# Designing a minibinder against DICTH_1339

A phenylalanine projects from a helix of the putative regulatory protein DICTH_1339 of Dictyoglomus thermophilum, forming a hydrophobic patch with nearby isoleucines. This protein is the target of a 94-residue minibinder. All structures and binding outcomes here come from computation, and none is measured.

Target sequence: MKLVNIGFGNMVVSSRIVAIISPDSAPIKRFLSDAKTRNELIDATYGRKTRAVLVLDSGHIVLSALHPETIAARIEGGDKEEESY

Starting binder: SFDKKADKAAKKVAKKFKKAKPTDKIVAELLKELRKIAKEIADDYDEKFKDFVSKKNEEKLARLALRKLREGNPVGETLLFILIYALAKALLEQ

Predicted structure:
């Protein structure tokens, strides 16, 4: 079981993450709104700009201020240097 | 554009599978159809939308989408959209 830091020390079990996406398209904006309405949205940005959207195998959606490629690299590489805040 | 074609296709597929039980057989059928769609529209693929879905997680995402569709949760349609993007990206990367 591997934990991945998704910003600000928030850790997610990497095997629970089934998709990492950017928030840039209208279908994704609708997706976030729908998830929020259904209490399936977890905001881990700490007020910073949302850069990545994580889809968990439970159906919960997690927002992160880290770039999608940063989180993807942490999942694939295992041990990583911690990124700044 | 790819995103508009993918969104339209996701809506059509969501209708087809909206009450399907997420069995291994139905998940395989869904993925087969989504791969066909991804192949049909791959030439329009647009890297502006970033998506990272490992091969191993394609099935998990498909099963999650079926579960959400069966619940009547509109998130399910968007999960199909994400899958189409991921499958097209995988085709172009080989």
């Amino acid at each position: 079981m591997k934990l991945v830091n998704i910003g600000f020390g928030n850790m997610v079990v990497s095997s629970r993450i089934v998709a990492i996406i950017s928030p840039d398209s209208a279908p994704i904006k609708r997706f976030l709104s729908d998830a929020k309405t259904r209490n399936e949205l977890i905001d881990a940005t700490y007020g910073r700009k949302t850069r990545a959207v994580l889809v968990l195998d439970s159906g919960h959606i997690v927002l992160s201020a880290l770039h999608p490629e940063t989180i993807a690299a942490r999942i694939e590489g295992g041990d990583k240097e911690e990124e700044s805040y | 554009s790819f995103d508009k074609k993918a969104d339209k296709a996701a809506k059509k597929v969501a209708k087809k599978f909206k009450k399907a039980k997420p069995t291994d057989k139905i998940v395989a059928e869904l993925l087969k159809e989504l791969r066909k769609i991804a192949k049909e529209i791959a030439d329009d693929y647009d890297e502006k939308f970033k998506d990272f879905v490992s091969k191993k997680n394609e099935e998990k995402l498909a099963r999650l989408a079926l579960r959400k569709l069966r619940e009547g949760n509109p998130v399910g349609e968007t999960l199909l959209f994400i899958l189409i993007y991921a499958l097209a990206k995988a085709l172009l990367e080989q």

That phenylalanine is target Phe31, and the binder's fourth helix covers it. A binder loop pairs backbone to backbone with target Ile20 and Ser22, while the third helix crosses target Val18. Each mutant is built from and compared with the reference, the best design so far.

1. L79V/I82W alters the fourth helix, where Leu79 touches target Phe31 and Ile82 touches target Ile21, Ile28 and Phe31. The mutant is predicted to bind far worse. Val79 loses contact, and Trp82 trades target Ile28 for Val55. Shrinking one side chain while enlarging its neighbor probably spoils a close fit, though their effects cannot be separated.

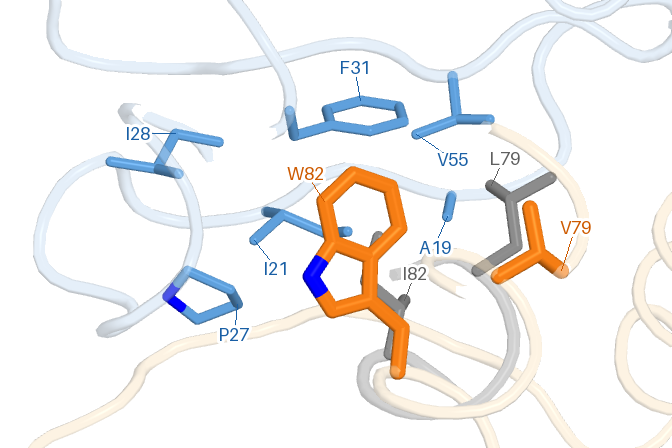
L79V/I82W near target Ile21, Ile28, Phe31 and Val55, with old side chains gray, new ones orange and target residues blue. The close-ups each come from a single predicted structure, whose polar contacts are dashed; the text goes by what most predictions agree on, which may be fewer bonds.

2. N57I/E71Q changes the third helix. Asn57 touches target Val18 and hydrogen-bonds to the backbone of target Ile17, while Glu71 has no stable partner. The pair is predicted to be very harmful. Ile57 still meets Val18, but its hydrocarbon side chain cannot supply the hydrogen bond, a plausible cost. Gln71 stays out of contact.

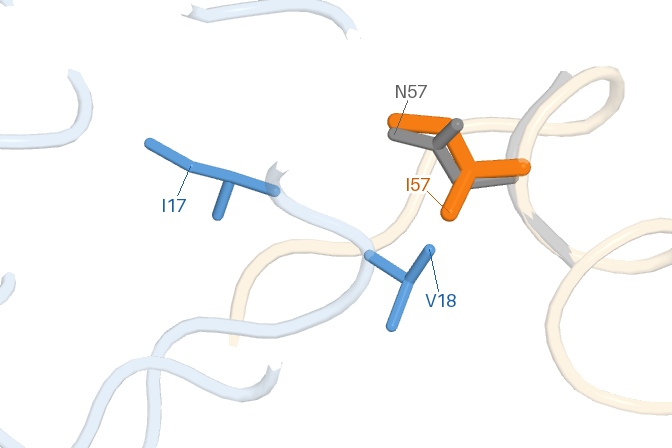
N57I beside target Ile17 and Val18.

3. N73D replaces a loop asparagine that hydrogen-bonds to target Arg38. It is predicted to weaken binding. Asp73 loses that bond and lies near target Glu40. Although an acid looks like a natural partner for arginine, repulsion from the neighboring glutamate probably dominates.

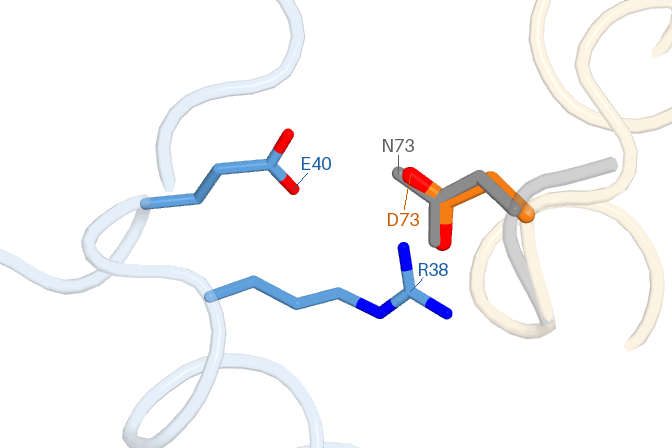
N73D with target Arg38 and Glu40.

4. N57D/V75T changes Asn57, the partner of target Ile17 and Val18, and fourth-helix Val75, which rests against target Phe31 and Asp34. The combination is predicted to be neutral, so the reference stays. Asp57 exchanges the Ile17 bond for a backbone pairing with Val18, and Thr75 adds target Ala35. Both effects may be small, or they may cancel.

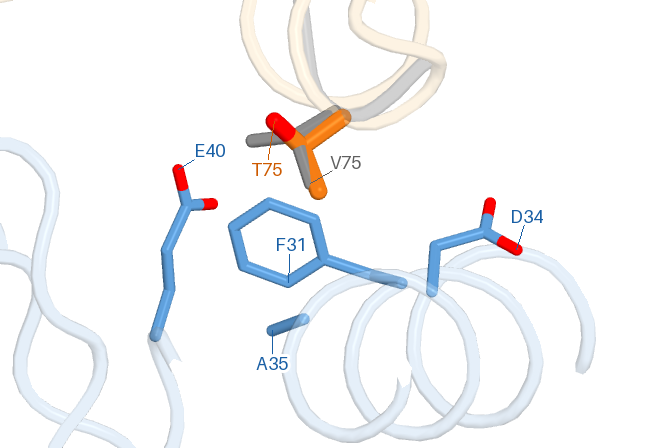
V75T among target Phe31, Asp34, Ala35 and Glu40.

5. V75T/A88G again replaces the valine beside target Phe31 and Asp34, now with fourth-helix Ala88, which has no lasting contact. This mutant is predicted to bind better and becomes the reference. Thr75 again adds target Ala35, and the backbone of binder Gly72 bonds to target Arg38. Threonine may suit this partly polar edge, but Gly88 could contribute indirectly.

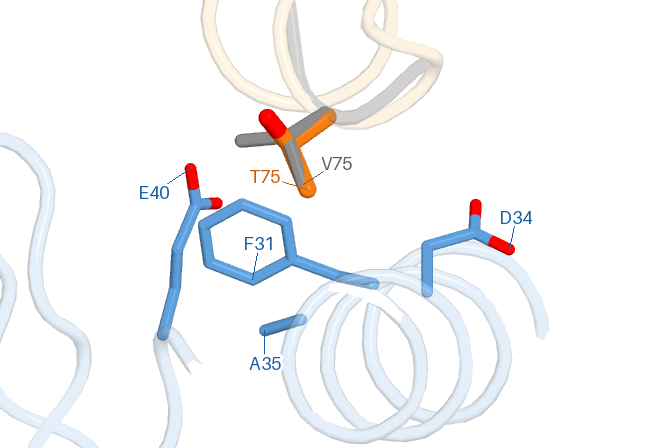
V75T facing target Phe31, Asp34 and Ala35.

6. K11Y/F52M replaces first-helix Lys11, near the like-charged target Arg30, and loop Phe52, which lies against target Ile20, Pro68, Glu69 and Ala72. The pair is predicted to be deleterious. Tyr11 finds no partner, and Met52 keeps the backbone bond to Ile20 but loses packing against Ile20 and Ala72. A flexible chain may fill this surface less well than a ring.

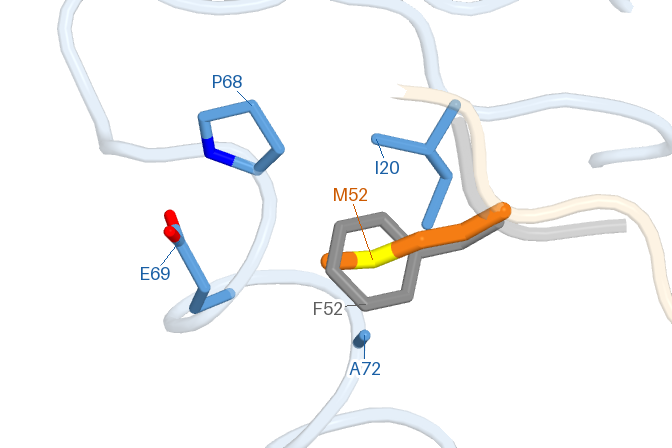
F52M with target Ile20, Pro68, Glu69 and Ala72.

7. F52L/G72E changes the same phenylalanine and loop Gly72, whose backbone bonds to target Arg38. It is predicted to bind worse. Leu52 loses target Glu69, and Glu72 only grazes Arg38. Either the smaller hydrophobe or the loss of glycine's backbone freedom could be responsible.

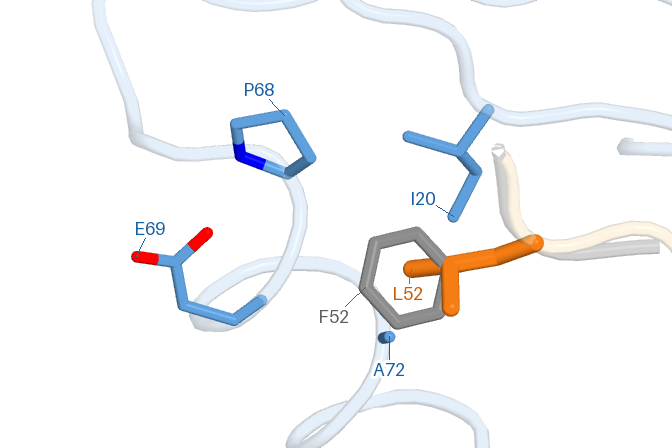
F52L against target Ile20, Pro68, Glu69 and Ala72.

8. T75R/T78W replaces two threonines touching target Phe31, with Thr75 also meeting target Asp34 and Ala35. The substitutions are predicted to be harmful. Arg75 forms salt bridges with target Asp34 and Glu40 but approaches target Arg38, while Trp78 spreads across the hydrophobic patch. Binder Asp7 loses its salt bridge to target Arg30. Crowding or repulsion may outweigh the added contacts.

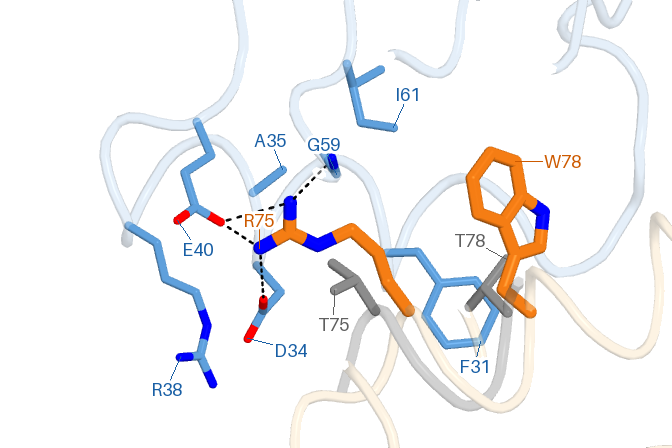
T75R/T78W near target Phe31, Asp34, Arg38 and Glu40.

9. F52K/L64H changes the ring beside target Ile20 and Pro68, along with third-helix Leu64, which touches target Gly59. The pair is predicted to weaken binding greatly. His64 bonds to the Gly59 backbone, but Lys52 scarcely reaches the target, the binder shifts, and binder Lys50 loses its bonds to target Ser22. Placing a charge at a hydrophobic anchor is the likelier cause.

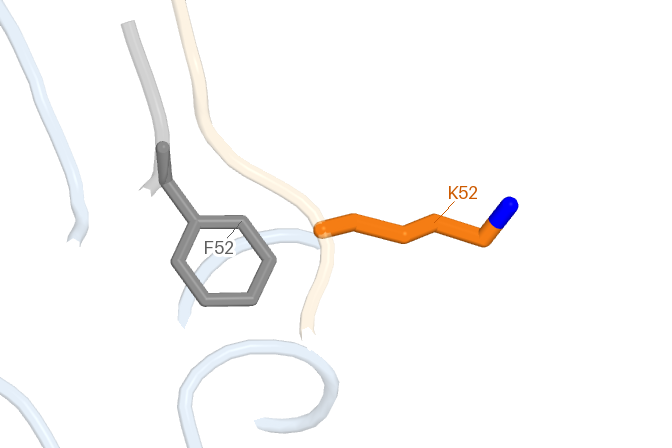
F52K, with the old binder laid onto the new pose and no target residue near enough to draw.

10. K60R replaces a third-helix lysine that touches target Val18. It is predicted to be slightly beneficial and is carried forward. Arg60 keeps that contact, hydrogen-bonds to the backbone of target Ser15 and forms a salt bridge with target Asp57. Its broad guanidinium group probably bridges these partners more readily than lysine's amine.

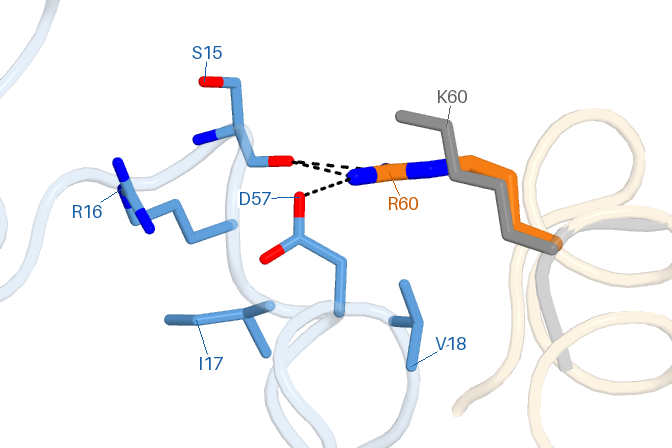
K60R with target Ser15, Val18 and Asp57.

11. T78Y enlarges a fourth-helix residue resting on target Phe31. It is predicted to be harmless, with no gain, and is not kept. Tyr78 retains Phe31 and hydrogen-bonds to target Arg30 and Asp34, but binder Lys68 loses its salt bridge to target Glu40. A ring evidently fits here, with gains and losses perhaps balancing.

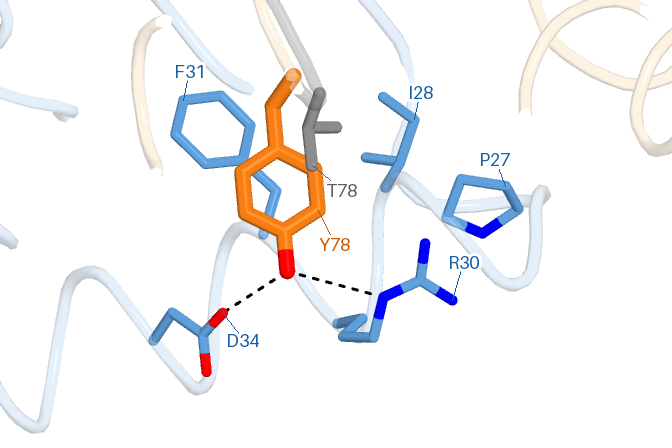
T78Y beside target Arg30, Phe31 and Asp34.

12. K50Y/L64Q replaces loop Lys50, whose backbone bonds to target Ser22, and Leu64, beside target Gly59. The mutant is predicted to bind worse. Gln64 bonds to the backbone of target Leu56. Tyr50 leaves Ser22 for target Ile21, and binder Phe52 loses its backbone bond to target Ile20, suggesting that the loop slips out of alignment.

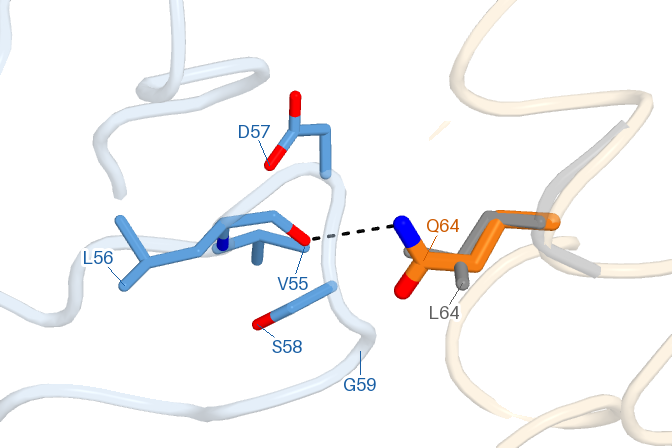
L64Q near target Leu56 and Gly59.

13. I82Y replaces the isoleucine nestled among target Ile21, Ile28 and Phe31. It is predicted to be deleterious. Tyr82 reaches target Pro27 and hydrogen-bonds to target Ser25 but loses Ile28, and binder Phe49 leaves both target isoleucines. As with tryptophan earlier, a large ring seems to disturb the packing here.

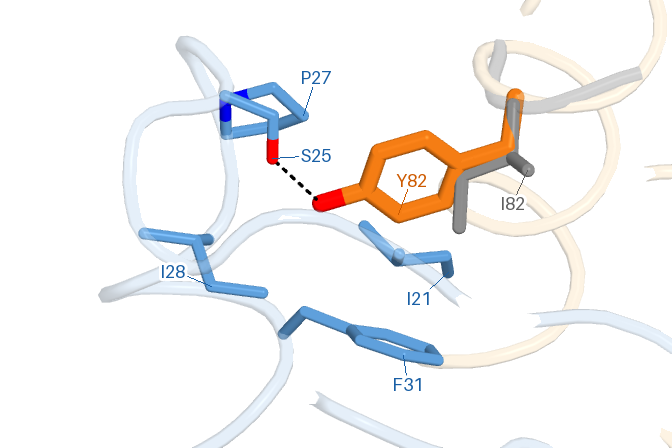
I82Y among target Ile21, Ser25, Ile28 and Phe31.

14. K50Y alone changes the lysine paired with target Ser22. It is predicted to weaken binding. Tyr50 meets target Ile21, Ile28 and Ser25, binder Phe49 takes over the Ser22 pairing, and binder Phe52 again loses its backbone bond. Tyrosine is therefore enough to rearrange the modelled loop without L64Q, probably by competing for Phe49's place.

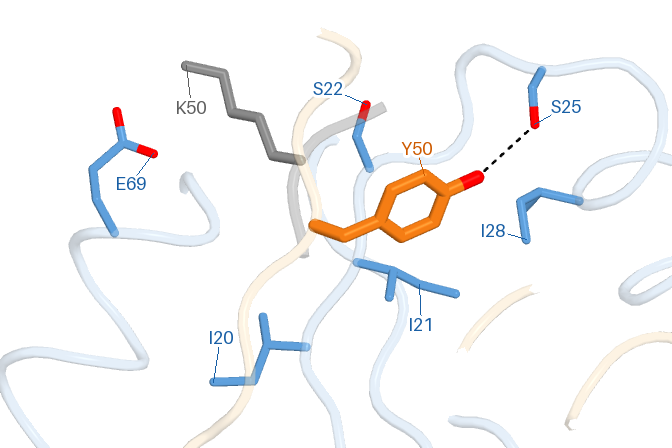
K50Y with target Ile21, Ser22, Ser25 and Ile28.

15. D44E/D51V changes two loop aspartates: Asp44 has no persistent contact, and Asp51 only brushes target Ile20 and Ile21. The pair is predicted to strengthen binding and becomes the reference. Val51 settles against Ile21, while Glu44 remains unengaged. Replacing a charge with a strand-favoring hydrophobe plausibly helps, although neither substitution is tested alone.

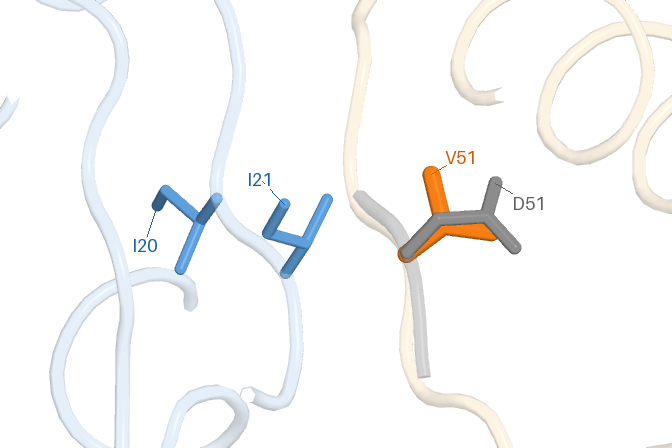
D51V beside target Ile20 and Ile21.

16. K11Q/K68L replaces Lys11, near target Arg30, and third-helix Lys68, which touches target Gly59 and forms a salt bridge with target Glu40. It is predicted to be slightly harmful. Neither new residue holds a contact. Losing the salt bridge may cost a little more than is gained by easing repulsion at Arg30.

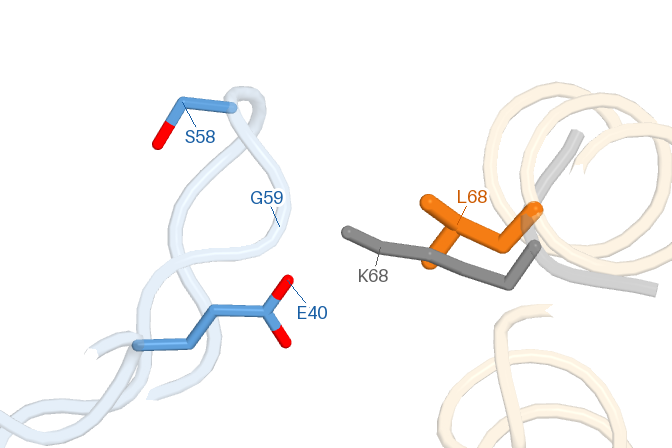
K68L near target Glu40, Ser58 and Gly59.

The best design is mutant 15, which carries D44E/D51V/K60R/V75T/A88G. It is predicted to bind far better than the starting binder, and its interface is modelled with confidence.

Final binder: SFDKKADKAAKKVAKKFKKAKPTDKIVAELLKELRKIAKEIADEYDEKFKVFVSKKNEERLARLALRKLREGNPTGETLLFILIYALGKALLEQ

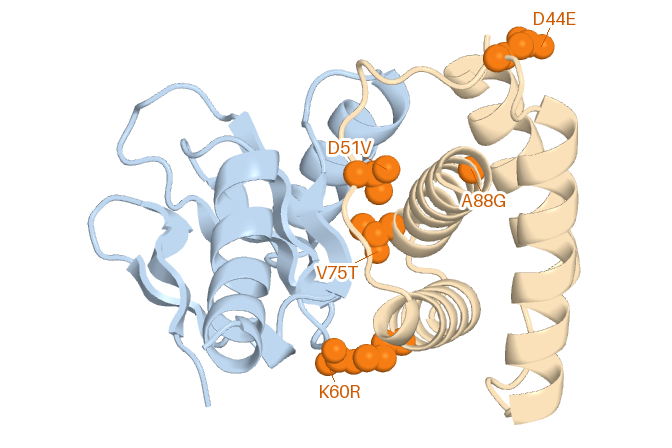
The final complex, with the target pale blue, the binder pale orange and side chains that differ from the start as orange spheres.

## What this target wants

The predictions favor a closely fitted hydrophobic cover over target Ile21, Ile28 and Phe31, supplied by binder Phe49, Leu79, Phe81 and Ile82. Large rings are best avoided at binder position 82, whereas position 78 accepts threonine or tyrosine. Along target residues 20 to 22, the favored binder loop preserves its backbone pairing, with lysine rather than tyrosine at 50, valine at 51 and phenylalanine at 52. Every replacement of Phe52 is predicted to bind worse, though each comes with a second substitution.

Around this core, the predictions favor polar binder residues matched to their surroundings: Asn57 against the target backbone, Arg60 reaching target Ser15 and Asp57, Lys68 opposite target Glu40, neutral Asn73 beside target Arg38, and a small threonine at 75. They argue for caution with new charges where target Arg38 and Glu40 lie together, and against bulky side chains that gain contacts by displacing existing ones.